Client: The target is the PrpR N-terminal domain-containing protein of Clostridioides difficile: MKEILVIAPTKGTYEKSIHIVKKNKYTNIDVVFGNLKEGIPLAEKSINHGTRIIISRGGTYNMLKATYNIPIVEIKVDAYDIIKSYKEVKKFQRTIWNNWI

The starting nanobody is: QVQLVESGGGLVQAGGSLRLSCAASGRTLSILAMGWFRQAPGKEREFVAAISWSGGRTYYADSVKGRFTISRDNAKNTVYLQMNSLKPEDTAVYYCAAKSYYGSSSGRSVKDYWGQGTQVTVSS

The predicted pose of the binder on its target:
């Protein structure tokens, strides 16, 4: 199971997100397509299998943030912001380990 | 809030093996990582091993690499420490730890939770 899940709310955002993840060689990240109604079930499935960090956009982001007490990171404008969101996740992930290792 | 309960400690001869368990309960969906620390009498608590909740990352102290293995069972919310080739210097109280997420209007943070510890004694 991947550490990070991206839920893309539109087919266009989904396709751009896949391209960006592949181009930048990001590992440990899954990208799924899901509109507002689909976002919560997709998130819950991934969380139950060990995912603990979600990147999402718009209404899906708001619903997930209100529903789950896990790191939810927003794509604010378009799929290009996935790069910024991924870097934010990696910075946060380092804080998990810094005072243990 | 997360509660952690260790088990599996005891007395074992040098060269022997022991398996520690740590069961998590409470707000377990907030757990991002779990690990083991140990504290011998008169010494500071030291890191032993850790695992991400997804299982994709593991870390070990140099003193235990090759001898100890950390693993997890997500269905049971439990983390294990398999300790092989035990030495007298491994004698300590072993503590389970969890990194739990909490978010606020100010940002994203983590909080450490600790078990009460389980004694491991390795005799020569």

Where does it sit?

Consultant: Numbering each chain sequentially, the site includes the target's R52, its N69–V73 stretch, and F92, I96, W97 and W100. Every structure and every rise or fall in binding here is computed, with no measurement to confirm it.

Client: What happens with I31L, W53F and R108G, one edit in each CDR?

Consultant: The modelled interface deteriorates, and no reliable pose emerges. Binder R108 has a salt bridge to target E88, a hydrogen bond to the I72 backbone and packing against F92, none of which glycine can supply. However, binder I31 and W53, both touching target R52, change too, so the cause is uncertain.

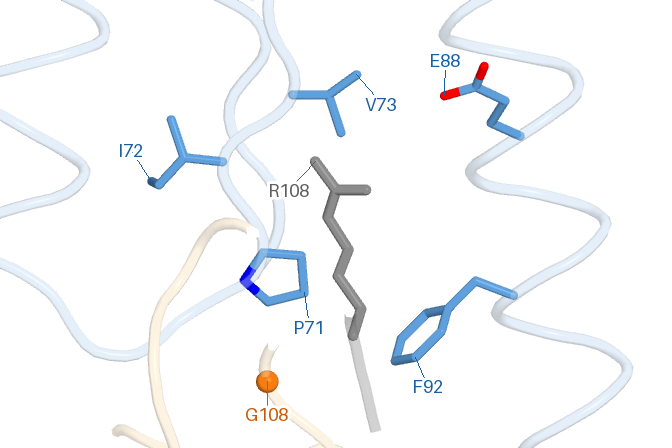
R108G near target I72, E88 and F92, with the old side chain gray, the new one orange and target residues blue. The close-ups each come from a single predicted structure, whose polar contacts are dashed; the discussion ignores those that don't recur across predictions.

Client: And Y101W alone, in CDR3?

Consultant: It is predicted to diminish binding sharply. The tyrosine rests against target N69, I70, P71 and F92. With tryptophan there is no dependable pose, perhaps because the double ring is too large.

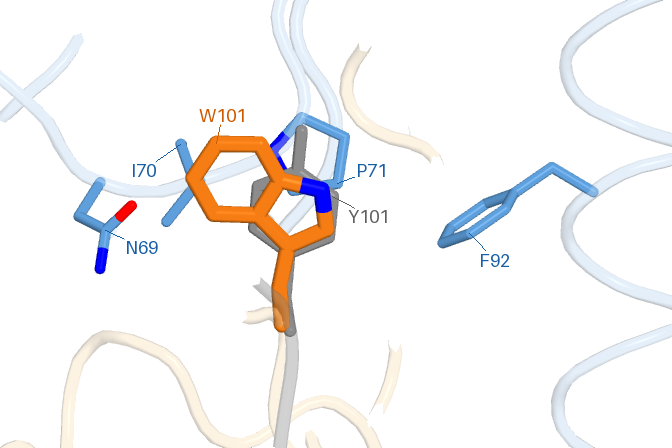
Y101W beside target N69, I70, P71 and F92.

Client: What about W53V with V110T?

Consultant: The modelled interface deteriorates badly, leaving the pose unresolved. In the parent sequence, W53 lies against target G50 and R52, and V110 against target F92. One edit removes bulk and the other brings a hydroxyl to a nonpolar contact; this candidate cannot separate them.

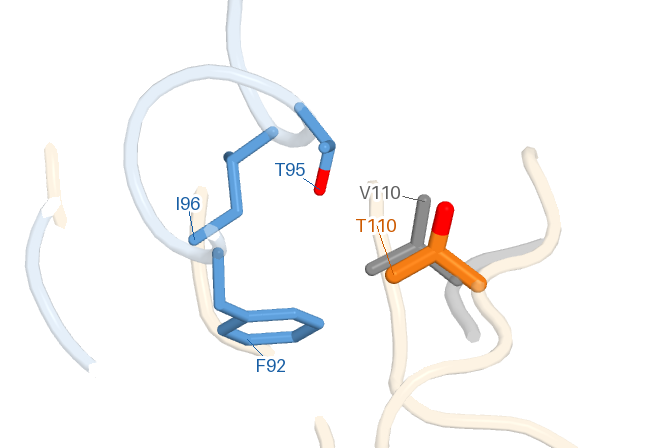
V110T laid onto the parent's pose, near target F92, T95 and I96.

Client: How do L29Q, S52E and G103D fare?

Consultant: Predicted binding is essentially unchanged, so the parent sequence stays. Binder Q29 keeps its backbone hydrogen bond to target R52 and adds bonds to E44 and N48. Binder E52 still meets target W97, and D103 only grazes target N69. Meanwhile binder L32 loses target P71 and F92, so gains and losses may cancel.

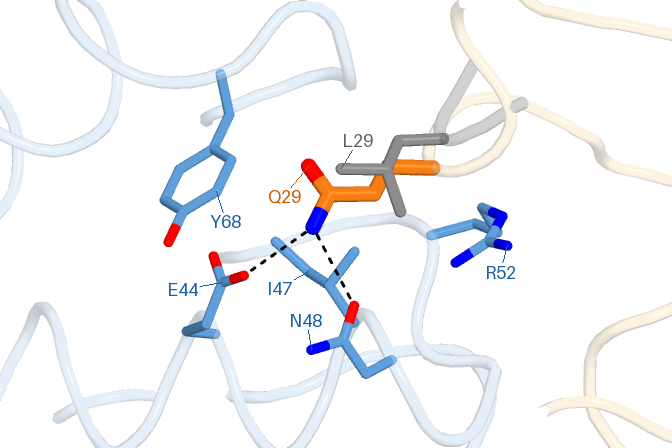
L29Q among target E44, I47, N48 and R52.

Client: Suppose we combine A33S, K99R and Y101S?

Consultant: That is predicted to diminish binding greatly, with no trustworthy pose. Binder A33 touches target W97, while K99 hydrogen-bonds to target N99 and the I96 backbone. Losing the ring at binder 101 is a plausible cause, though not an isolated one.

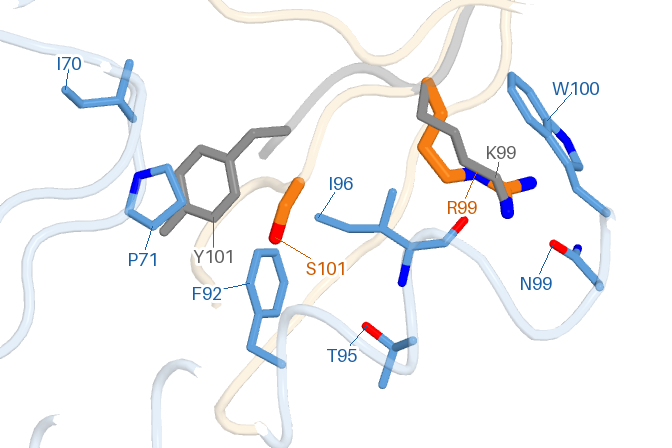
K99R and Y101S laid onto the parent's pose, near target P71, F92, I96 and N99.

Client: And W53V paired with S100Y?

Consultant: The modelled interface improves, making this the parent sequence. Valine keeps the contacts with target G50 and R52, so the large ring seems dispensable. Binder 100, previously without a steady partner, just brushes target N69, and binder Y101 gains a backbone hydrogen bond to that residue. Neither edit can take sole credit, but V110T now looks more suspect in the earlier pair.

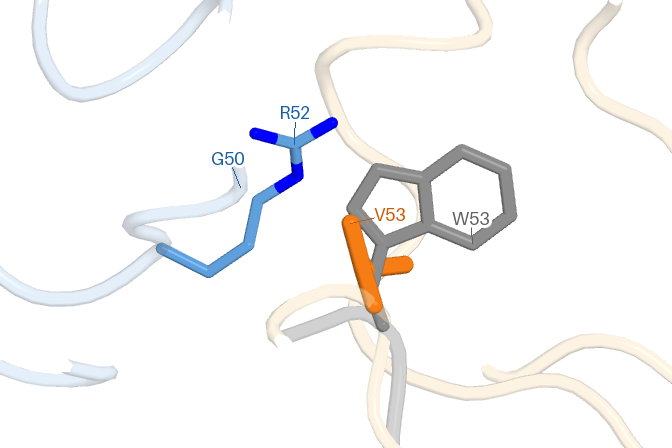
W53V beside target G50 and R52.

Client: What do S30T, L32H and Y100H do?

Consultant: The modelled interface deteriorates severely, and the pose becomes uncertain. Binder S30 hydrogen-bonds to target N69, which Y100 hardly reaches, and L32 nestles among target R52, P71, F92 and I96. A polar histidine may suit that largely hydrophobic spot poorly, although all three edits remain suspects.

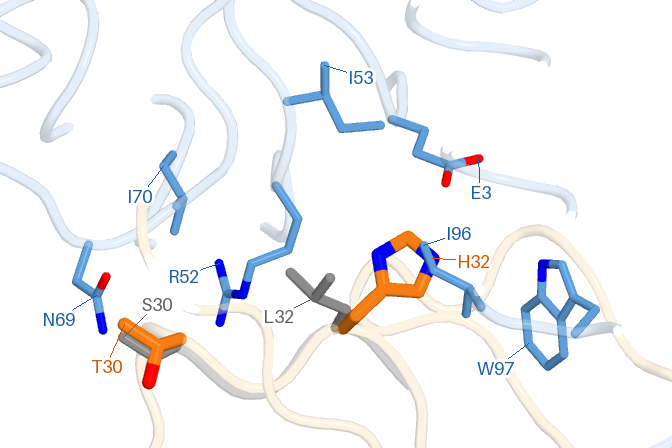
L32H and S30T laid onto the parent's pose, near target R52, N69 and I96.

Client: How about L29S, G103R and R108F?

Consultant: Together they are predicted to boost binding, and all three enter the parent sequence. Binder 108 gives up its bonds to target E88 and I72, but its new ring lies against P71, V73 and F92, suggesting that hydrophobic packing can replace the salt bridge. Binder R103 reaches target K65 despite their like charges. Binder S29 loses target I47 while keeping the backbone bond to R52.

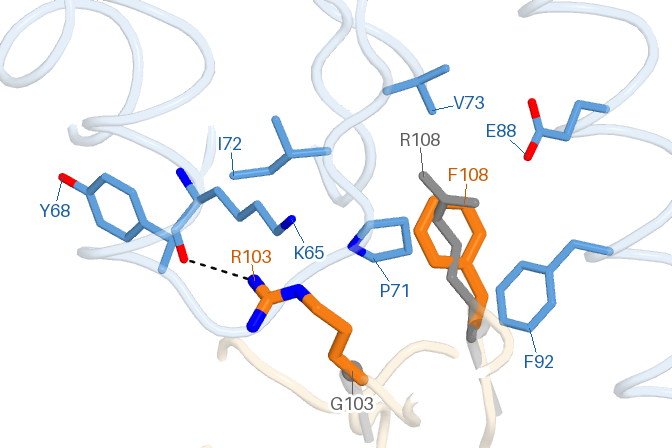
R108F and G103R near target K65, P71, V73 and F92.

Client: What follows from S52V, in CDR2?

Consultant: A steep drop in predicted binding. Both side chains touch target W97, so the contacts don't explain it. An earlier candidate tolerates the larger glutamate, which hints that valine's branching near the backbone matters more than size.

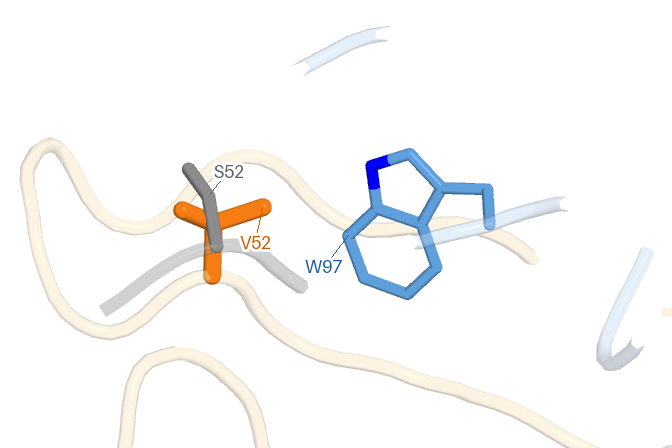
S52V beside target W97.

Client: And Y101F?

Consultant: The modelled interface improves, and F101 joins the parent sequence. It retains the packing on target N69, I70, P71 and F92 and the backbone bond to N69. Binder R103 and N74 gain hydrogen bonds to the backbones of target I70 and N48, respectively. Only a hydroxyl is removed, so this mostly nonpolar patch apparently prefers a plain ring.

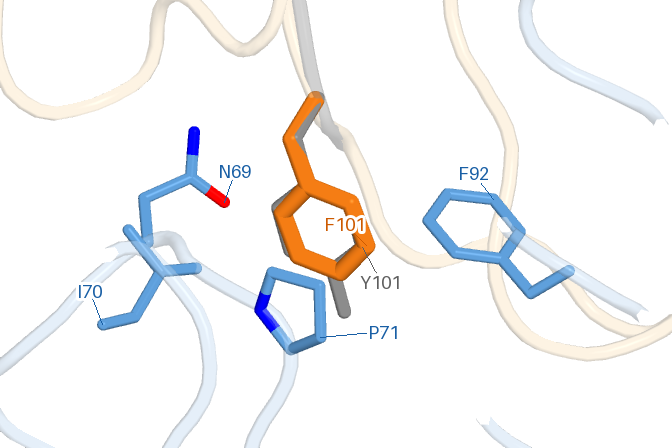
Y101F against target N69, I70, P71 and F92.

Client: What about A97F and A98I, at the base of CDR3?

Consultant: They are predicted to diminish binding heavily, and no convincing pose remains. Binder A97 sits against target W100, with A98 at the margin. The added bulk may crowd that tryptophan or disturb the loop's base.

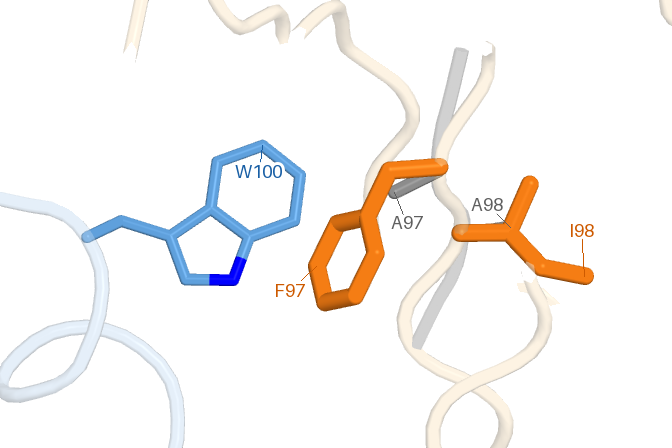
A97F and A98I beside target W100.

Client: How does the candidate with V53T, F108L and V110T compare?

Consultant: Its modelled interface deteriorates greatly. Binder T53 gains a hydrogen bond to target R52, but binder S29, I31 and L32 lose their hold on that arginine. Binder L108 no longer reaches target V73, and T110 loses target I96. Thinner hydrophobic coverage probably contributes.

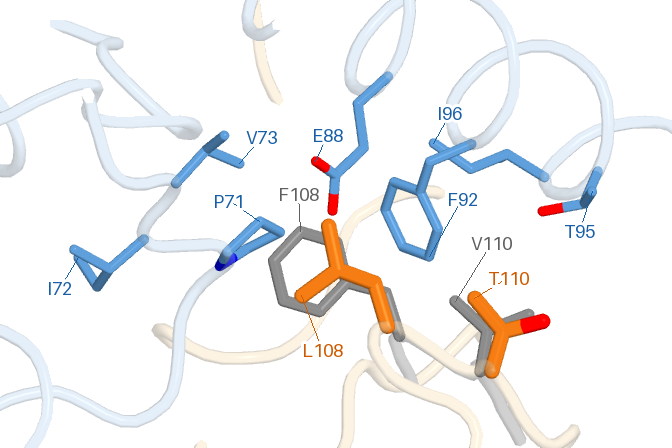
F108L and V110T near target V73, F92 and I96.

Client: And G35S with I51K?

Consultant: Predicted binding diminishes steeply. Serine presses closer to target W100 than glycine does, while binder 51 stays marginal to target W97. Binder K99 and D112 lose hydrogen bonds to target I96 and N99, respectively. Position 51 usually faces a nanobody's core, where lysine could be disruptive, but either edit may be responsible.

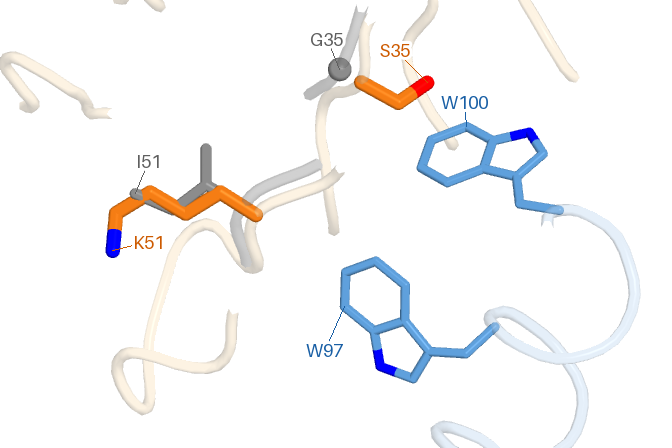
G35S and I51K near target W97 and W100.

Client: What does T28Q do, in CDR1?

Consultant: The modelled interface deteriorates markedly. Both residues only skim target R52, so direct contact offers little explanation. Nearby binder S30 loses packing and a hydrogen bond with target N69, which suggests a shift in the loop.

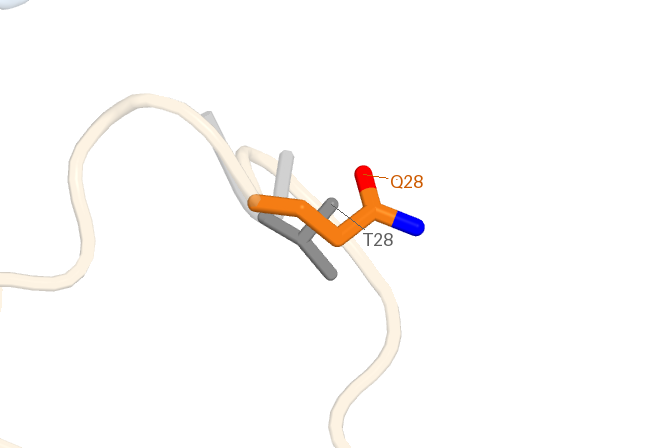
T28Q, with no target residue close enough to be drawn.

Client: What if we take A98V, F101P and Y102R?

Consultant: The combination is predicted to diminish binding by a wide margin. Proline keeps only a touch on target N69, giving up I70, P71, F92 and the backbone hydrogen bond. Binder V98 stays peripheral, and binder 102 loses its faint contact with target N69. The missing ring is the likeliest cause.

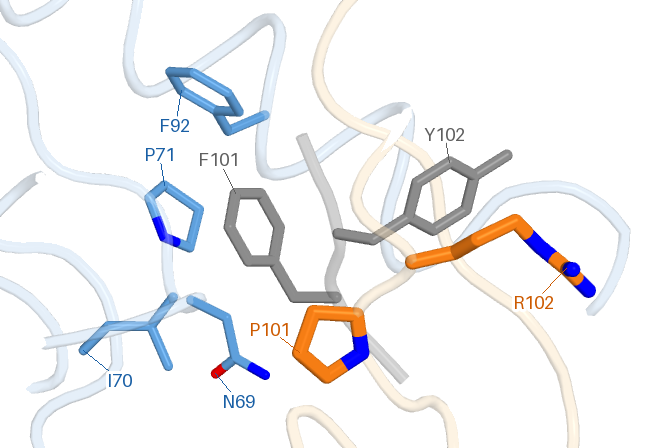
F101P and Y102R near target N69, I70, P71 and F92.

Client: And F101L by itself?

Consultant: The modelled interface deteriorates drastically, without a reliable pose. Leucine is hydrophobic too, so the patch around target P71 and F92 seems to need the flat shape of a six-membered ring.

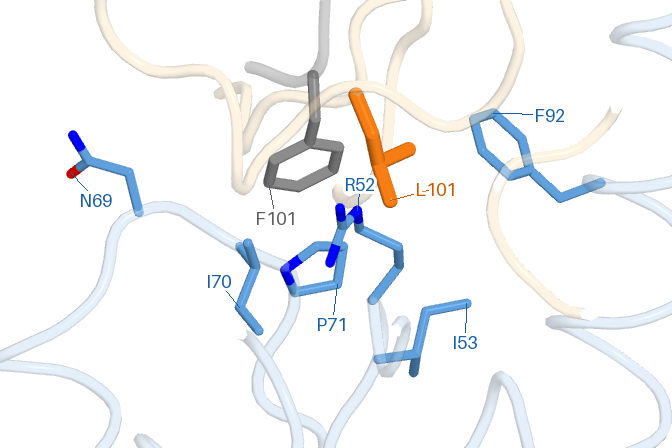
F101L near target N69, I70, P71 and F92.

Client: What about S30P, I51F and Y59F?

Consultant: They are predicted to diminish binding substantially. Binder P30 touches target I47, R52 and I70 but forfeits serine's hydrogen bonds to N69. Binder F59 keeps target W97 and I101, while F51 has no steady partner. Binder L32 also loses target F92 and I96, consistent with a displaced CDR1.

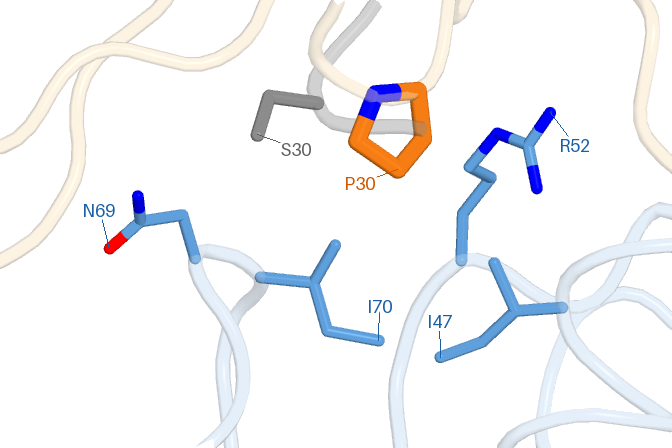
S30P among target I47, R52, N69 and I70.

Client: Which design comes out best overall?

Consultant: The one carrying L29S, W53V, S100Y, Y101F, G103R and R108F. Its modelled interface is confident and far better than the starting one: QVQLVESGGGLVQAGGSLRLSCAASGRTSSILAMGWFRQAPGKEREFVAAISVSGGRTYYADSVKGRFTISRDNAKNTVYLQMNSLKPEDTAVYYCAAKYFYRSSSGFSVKDYWGQGTQVTVSS

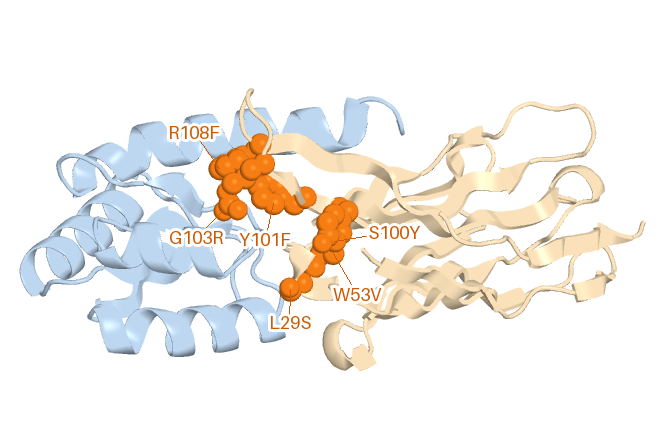
The final complex, target pale blue and binder pale orange, with side chains that differ from the start as orange spheres.

Client: So what does this target want from a binder?

Consultant: The predictions favor hydrophobic coverage of target P71, V73, F92 and I96. The clearest preference is phenylalanine at binder 101, supported by F108, V110 and L32. Target W97 and W100 rest against small binder residues, A33, A50, S52 and A97, with the aromatic F37, F47 and Y59 around them.

Hydrogen bonds complete the modelled site: the binder's CDR1 backbone to target R52, binder S30 to target N69, and binder K99 and D112 to target N99. Binder R57 forms a salt bridge with target E3.

The predictions argue against tryptophan or leucine at binder 101, valine at 52 and glutamine at 28. Less certainly, because those edits come in groups, they disfavor polar residues at binder 32 and 110, proline at 30, replacing I51, and extra bulk facing target W100.